The target is a PepSY-like domain-containing protein from Bacteroidales. The site lies on its β-strands and adjoining loops, where hydrophobic side chains sit among acidic ones.

Target sequence: MKQKFLHMLPIVALMMMAFSLQGCDRDEKTIDFSGLPQTAQQFILRFFPGTETAYSKWEKDDGRKEYEVLLSDGTELKFDSSGVWLSVDCVFSSLPAGIIPAAIADDMAVRYPDAQAYKIEKEPGGYEISIDRSLDLYYSADGKFIREQRDF

The binder is a nanobody, numbered sequentially along its chain, and it starts as: QVQLVESGGGPVEAGGSLRLSCAASGRTFDDYNMAWFRQAPGKEREFLSVLTWKYGVYSIADSVKGRFTMSRDPAKITVYLQMNGLKPEDTAVYYCAAGRRPSGSRLQLGGGYDDWGQGTQVTVSS

Here is the predicted structure of the unmutated complex.
């Protein structure tokens, strides 16, 4: 029987901890939703309708700008400098349909019937997807299953 | 490895309030989650709440929603469980737990946490 983590409640306490641990090439700044790239704004509005942005920032590490977003439901997002998503972590819930590439979603439905994904990250050459079976799944960029790995 | 010390338990009358504290020592990590569980005699351990350390965002189990809240003090590396409207059925040993890398469905399972405190007793009299 699956656990009902979809009933975990909205977050009421928010603390920002944007520390620069080193004085090297790290730089960061808190922004509001309108400061995100348009592509990132459209992604959030499409897949997370009815949520609010609780916190957003951009961060530069070795000259590469990334955006980090916390939504009011606890979802954590990262986008590249162009606003294309890099990771989606639905910490207290499941991924909305349409984020996982269709070929991967179809393969997952066969390999792991009834499993729910809560996190996806882009990696060089593919995707890492975390599911409610305590598994991380690895797929290639063209949607082929590579391996599974126990999360703990 | 993180060491966790709970405090703030004790006897309380029904309807009363307590605030539990869990102080962490060692080192702080942005990817840590901290959680509260409880276990009454003869019962299985029950998940109560979890907080992501990076953002201080938390979730509360439905069974205690509206009565319990979770918070943190980053300066003291401490999380709190505020318990209001206490009932005799809240009598239990309360445990703090910490683990790396939040994992959706595993946030509510004890197996998702590497470090546990010793527990603090809460006893609610009628």
């Amino acid at each position: 029987m699956k656990q009902k983590f979809l009933h975990m409640l909205p977050i009421v306490a928010l603390m920002m901890m944007a520390f620069s641990l080193q004085g090297c090439d790290r730089d960061e700044k808190t922004i509001d939703f309108s400061g995100l790239p348009q592509t990132a704004q459209q992604f959030i509005l499409r897949f997370f309708p009815g949520t609010e942005t609780a916190y957003s920032k951009w961060e530069k590490d070795d000259g590469r700008k990334e955006y980090e977003v916390l939504l009011s439901d606890g979802t954590e997002l990262k986008f590249d400098s162009s606003g294309v998503w890099l990771s989606v972590d639905c910490v207290f819930s499941s991924l909305p349909a349409g984020i996982i590439p269709a070929a991967i979603a179809d393969d997952m439905a066969v390999r792991y019937p009834d499993a729910q994904a809560y996190k996806i990250e882009k990696e060089p050459g593919g995707y890492e997807i975390s599911i409610d079976r305590s598994l991380d799944l690895y797929y290639s960029a063209d949607g082929k299953f590579i391996r599974e790995q126990r999360d703990f | 490895q993180v060491q966790l010390v709970e405090s703030g338990g004790g006897p309380v009358e029904a309807g009363g309030s307590l605030r539990l504290s869990c102080a962490a020592s060692g080192r702080t990590f942005d990817d840590y989650n901290m959680a509260w569980f409880r276990q009454a005699p003869g019962k299985e351990r029950e998940f109560l709440s979890v907080l992501t350390w990076k953002y201080g965002v938390y979730s509360i189990a439905d069974s205690v929603k509206g009565r319990f809240t979770m918070s943190r003090d980053p300066a003291k590396i401490t999380v709190y469980l505020q318990m209001n409207g206490l009932k005799p059925e809240d009598t239990a040993v309360y445990y703090c737990a910490a683990g790396r890398r939040p994992s959706g469905s595993r946030l509510q399972l004890g197996g998702g946490y590497d470090d546990w405190g010793q527990g603090t007793q809460v006893t609610v009299s009628s």

All structures and effects on binding described here are computed, not measured. Each variant is compared with the working design, the best one up to that point.

The first variant is Ser103Thr, at a CDR3 serine that rests against target Tyr118. Predicted binding is reduced. The model cannot place this variant reliably, perhaps because there is little room for an added methyl group.

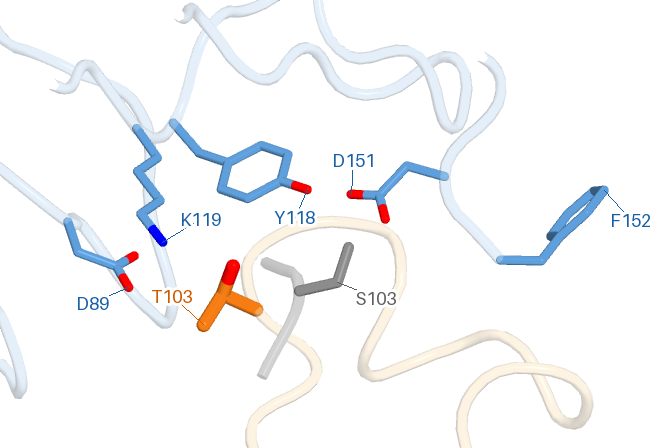
Ser103Thr near target Asp89 and Tyr118, with the old side chain gray, the new one orange and target residues blue. Only one of the repeated predictions is pictured each time, with dashes for its possible hydrogen bonds; a bond that most other predictions lack is treated as absent in the text.

Gly104Leu changes the next residue, which only grazes target Val91 and Tyr118. Predicted binding is much weaker, with no dependable pose. Leucine may be too bulky here, or the loop may need glycine's backbone freedom.

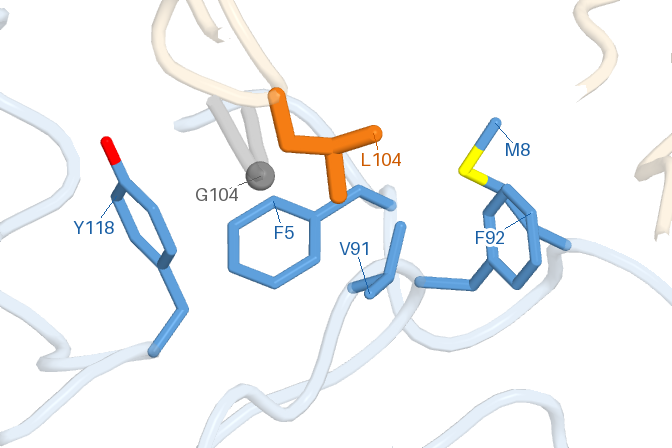
Gly104Leu with target Val91, Phe92 and Tyr118.

Met34Ile, at a CDR1 position with no stable target contact, is paired with Gln108Phe in CDR3, where the glutamine lies against target Phe5 and Met8. Predicted binding is essentially unchanged. The binder shifts, neither new residue holds a contact, and other contacts with target Gln3 and Met8 disappear, suggesting that these N-terminal contacts contribute little.

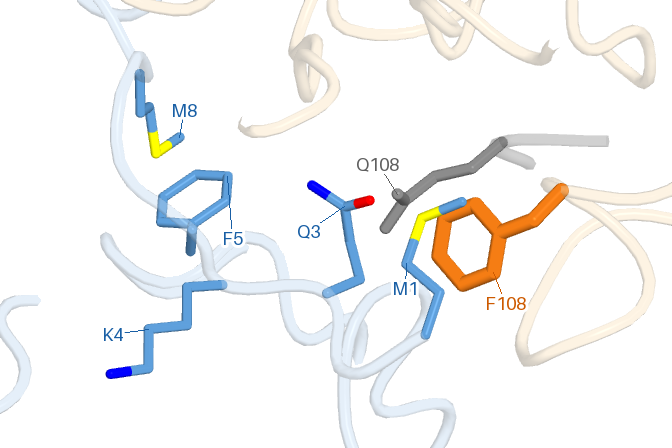
Gln108Phe near target Phe5 and Met8.

Gln108Phe is next combined with Val57Ile, at a CDR2 valine touching target Leu70 and Phe92. This variant is predicted to bind worse. Its placement is uncertain, so contacts cannot explain the loss.

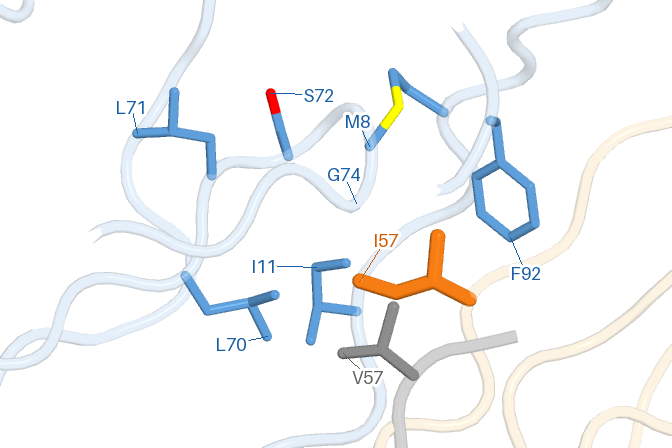
Val57Ile near target Leu70, Gly74 and Phe92.

Arg101Tyr replaces a CDR3 arginine that forms a salt bridge with target Asp136 but also lies near the positive target Lys119. Predicted binding is sharply reduced, and no reliable complex emerges. The charge pairing probably outweighs the nearby repulsion.

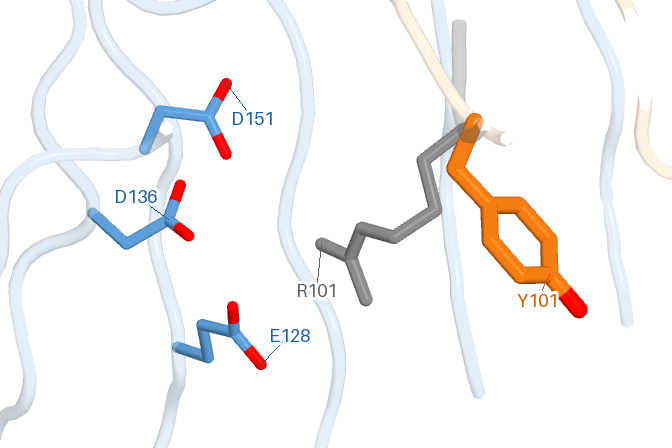
Arg101Tyr with target Glu128, Asp136 and Asp151.

Val57Ile and Gln108Phe return together with Pro102Arg, at a CDR3 proline that just brushes target Val91. Predicted binding is improved, and this becomes the working design. In a shifted pose, Ile57 lies against target Leu70 and Gly74, Phe108 meets target Phe92, and Arg102 hydrogen-bonds to the backbone of target Phe152. Binder Arg106 gains a salt bridge and a hydrogen bond with target Asp151, while contacts with target Gln3, Met8 and Glu68 are lost. The same pair without Pro102Arg fared worse, so that mutation makes the difference in this background, possibly by freeing the loop and adding positive charge near an acidic surface.

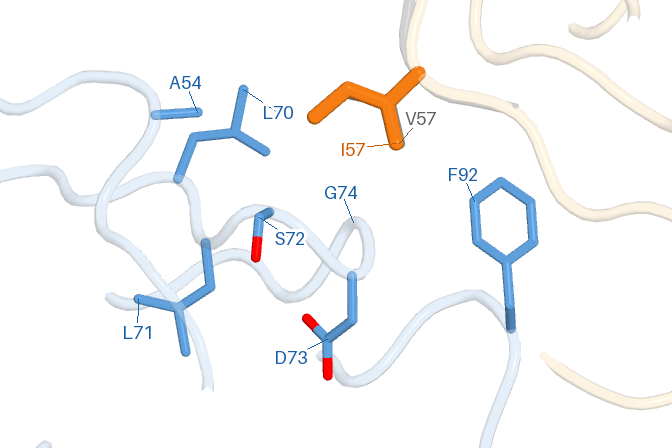
Val57Ile beside target Leu70, Ser72 and Gly74.

Gly110Val alters a CDR3 residue with no lasting target contact. Predicted binding is stronger, and the mutation is kept. The valine makes no steady contact either, but the pose moves: binder Arg106 trades its salt bridge with target Asp151 for a hydrogen bond to target Ser134, and binder Ser105 loses its bond to the target Asp132 backbone. The benefit may come indirectly, through loop shape.

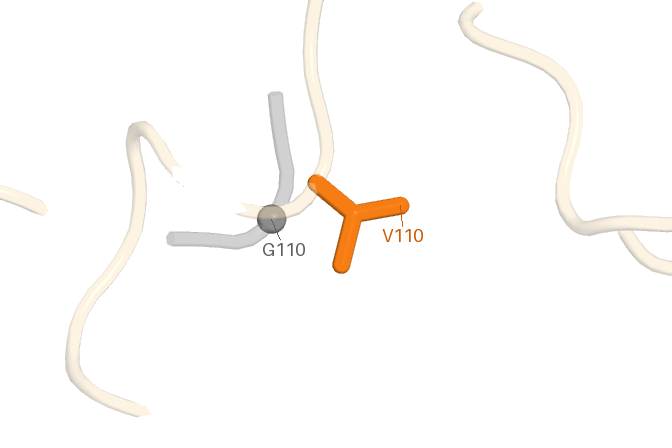
Gly110Val, with no target residue close enough to draw.

Ser103Ala, Gly104Ser and Arg106Asn come together. In the working design, Ser103 hydrogen-bonds to target Asp89 and touches Val91 and Tyr118, Gly104 pairs backbone to backbone with target Val91, and Arg106 bonds to target Ser134 and the Asp151 backbone. The variant is far less likely to bind, by the model, and has no trustworthy pose. Disturbing this hydrogen-bond network is the likely cause, though no single mutation can be blamed.

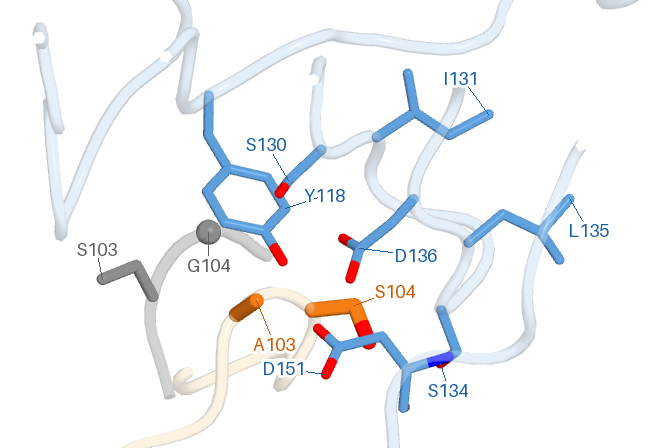
Gly104Ser and Ser103Ala near target Tyr118, Ser134 and Asp151.

Phe29Leu changes a CDR1 residue that has no regular contact with the target. Predicted binding is improved, and Leu29 joins the working design. It also stays clear of the target, and binder Thr52 loosens its contact with target Phe92, so the contacts do not account for the gain.

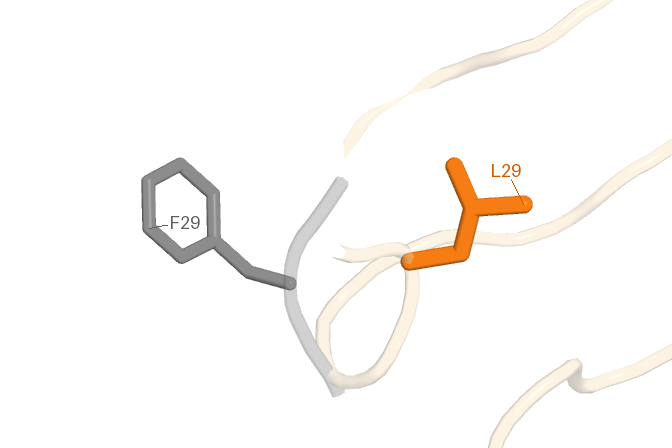
Phe29Leu, with no target residue within drawing range.

Ile57Met, Arg102Gln and Phe108Thr revisit three earlier positions. Ile57 sits on target Leu70 and Gly74, Arg102 now only skims target Val91 and Phe152, and Phe108 rests on target Phe92. Predicted binding is much weaker. Met57 keeps its neighbours and adds target Ser72, and binder Thr52 regains target Phe92. However, Gln102 hardly reaches the target, Thr108 holds no contact, and binder Arg106 loses its bond to target Asp151. Losing the aromatic packing, the positive charge or both could be responsible.

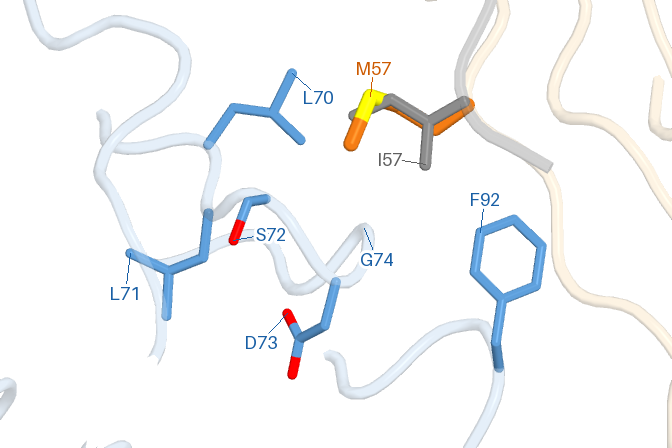
Ile57Met beside target Leu70, Ser72 and Gly74.

Met34Ile is tried with Gly111Asp in CDR3, and neither original residue touches the target consistently. The pair is predicted to bind far worse. The pose shifts, but neither replacement makes a stable contact, leaving the drop unexplained.

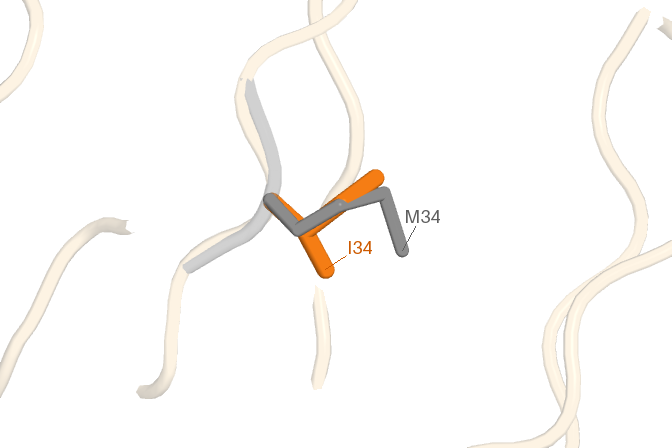
Met34Ile, with no target residue near enough to show.

Ser59Ile and Ser103Ile replace a CDR2 serine lying on target Phe92 and the CDR3 serine bonded to target Asp89. Predicted binding is greatly reduced, and the model settles on no clear pose. Isoleucine cannot make the bond to Asp89 and may crowd either position, but the two effects are not separated.

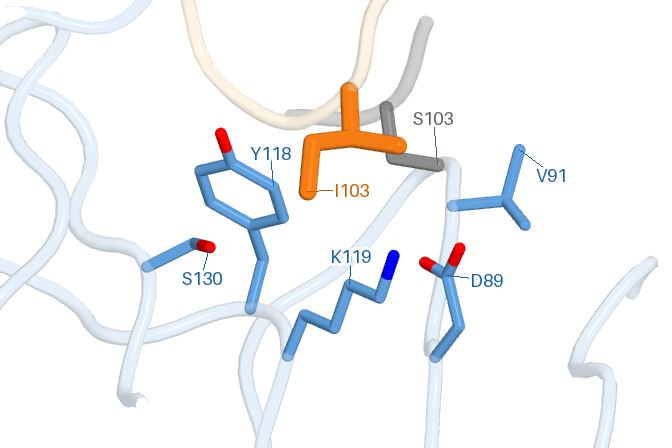
Ser103Ile with target Asp89, Val91 and Tyr118.

Gly111Asp is now paired with Thr52Ile, at a CDR2 threonine in marginal contact with target Val91 and Phe92. Predicted binding is stronger, and both mutations are carried forward. Ile52 packs against target Phe92, binder Ile57 extends to target Ser72, and Asp111 still has no steady partner. Fuller hydrophobic cover of Phe92 is a plausible reason, although neither mutation is tested alone.

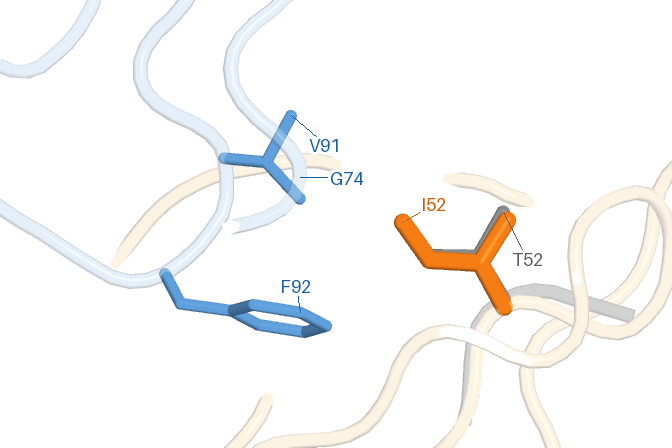
Thr52Ile near target Gly74, Val91 and Phe92.

Tyr55Phe and Leu107Tyr alter a CDR2 tyrosine lying on target Leu70 and a CDR3 leucine set against target Val91 and Phe92. This variant is predicted to bind much worse, and its position is unresolved. A tyrosine may not fit the leucine's space, or the hydroxyl of binder Tyr55 may matter.

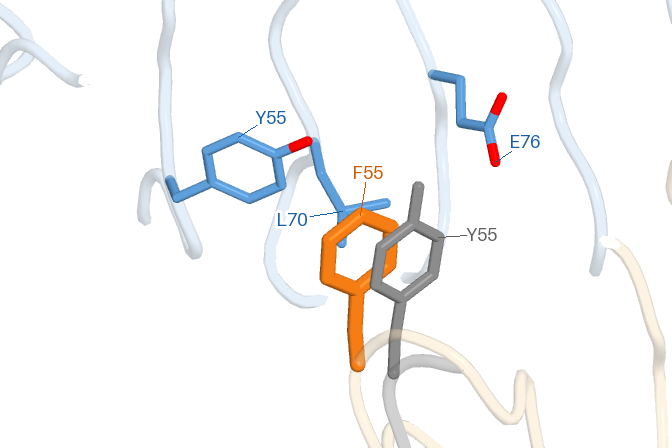
Tyr55Phe near the target's Tyr55, Leu70 and Glu76.

Ser105Phe replaces a serine that again hydrogen-bonds to the target Asp132 backbone. Predicted binding is about the same, and the serine stays. The ring lies against target Asp132 and Ser134, so new packing may offset the lost bond.

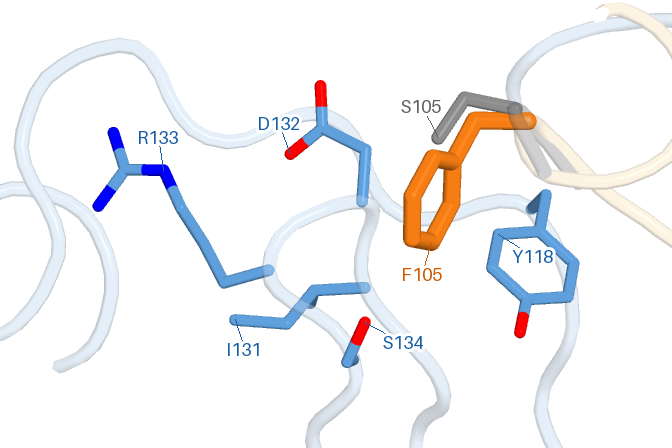
Ser105Phe beside target Asp132 and Ser134.

Ser59Thr adds a methyl group to the serine touching target Phe92. Predicted binding is effectively unchanged, and the mutation is not adopted. Threonine keeps the same contact, so this modest enlargement appears tolerated.

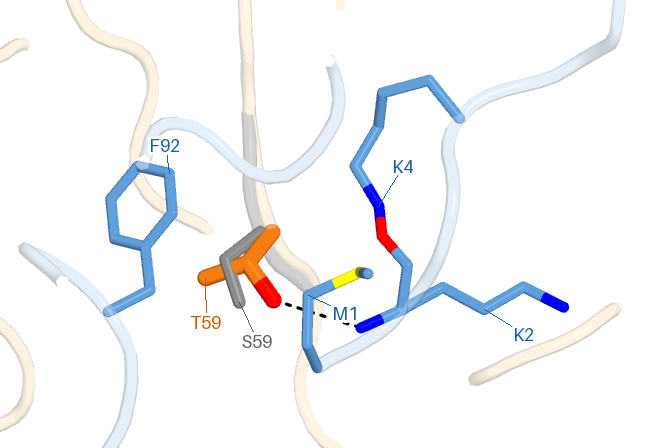
Ser59Thr near target Phe92.

Ser103Val changes the serine that bonds to target Asp89 and nestles against Val91 and Tyr118. Predicted binding is far weaker. The binder moves, leaving Val103 only faintly touching target Asp151. Binder Tyr55 gains contact with target Glu76, but Ile57 leaves target Ser72, and Gly104 and Ser105 lose their bonds to the target backbone. Since threonine also reduced predicted binding despite its hydroxyl, the position probably needs both small size and a hydrogen-bonding group.

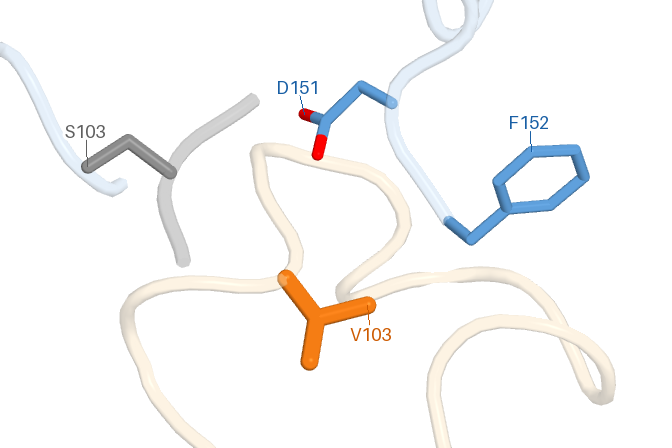
Ser103Val with target Asp151 and Phe152.

The best design overall carries Phe29Leu, Thr52Ile, Val57Ile, Pro102Arg, Gln108Phe, Gly110Val and Gly111Asp. It is predicted to bind far better than the starting nanobody, and its interface is modelled with confidence.

Final sequence: QVQLVESGGGPVEAGGSLRLSCAASGRTLDDYNMAWFRQAPGKEREFLSVLIWKYGIYSIADSVKGRFTMSRDPAKITVYLQMNGLKPEDTAVYYCAAGRRRSGSRLFLVDGYDDWGQGTQVTVSS

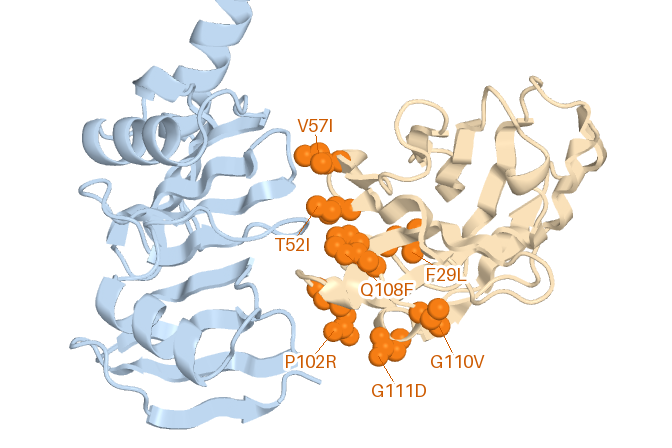
The final complex, with the target pale blue, the binder pale orange and side chains that differ from the start as orange spheres.

The predictions favor a binder that surrounds target Phe92 with mostly hydrophobic side chains: here Val50, Ile52, Leu107 and Phe108, with a small serine or threonine at 59. Binder Tyr55 and Ile57 cover the adjacent patch around target Leu70. Contacts with the target's N-terminal segment appear dispensable.

In CDR3, the model prefers serine at 103 to bond with target Asp89 and glycine at 104 to pair with the target Val91 backbone. Arginines suit the acidic surroundings: binder Arg101 ends in a salt bridge with target Glu76, Arg106 bonds to the target Asp151 backbone, and Arg102 helped when introduced. Position 105 accepts either serine or phenylalanine, and positions without direct contact, such as 29 and 110, can still matter. The changes to avoid, by these predictions, are branched side chains at 103, bulk at 104 and loss of the arginine at 101.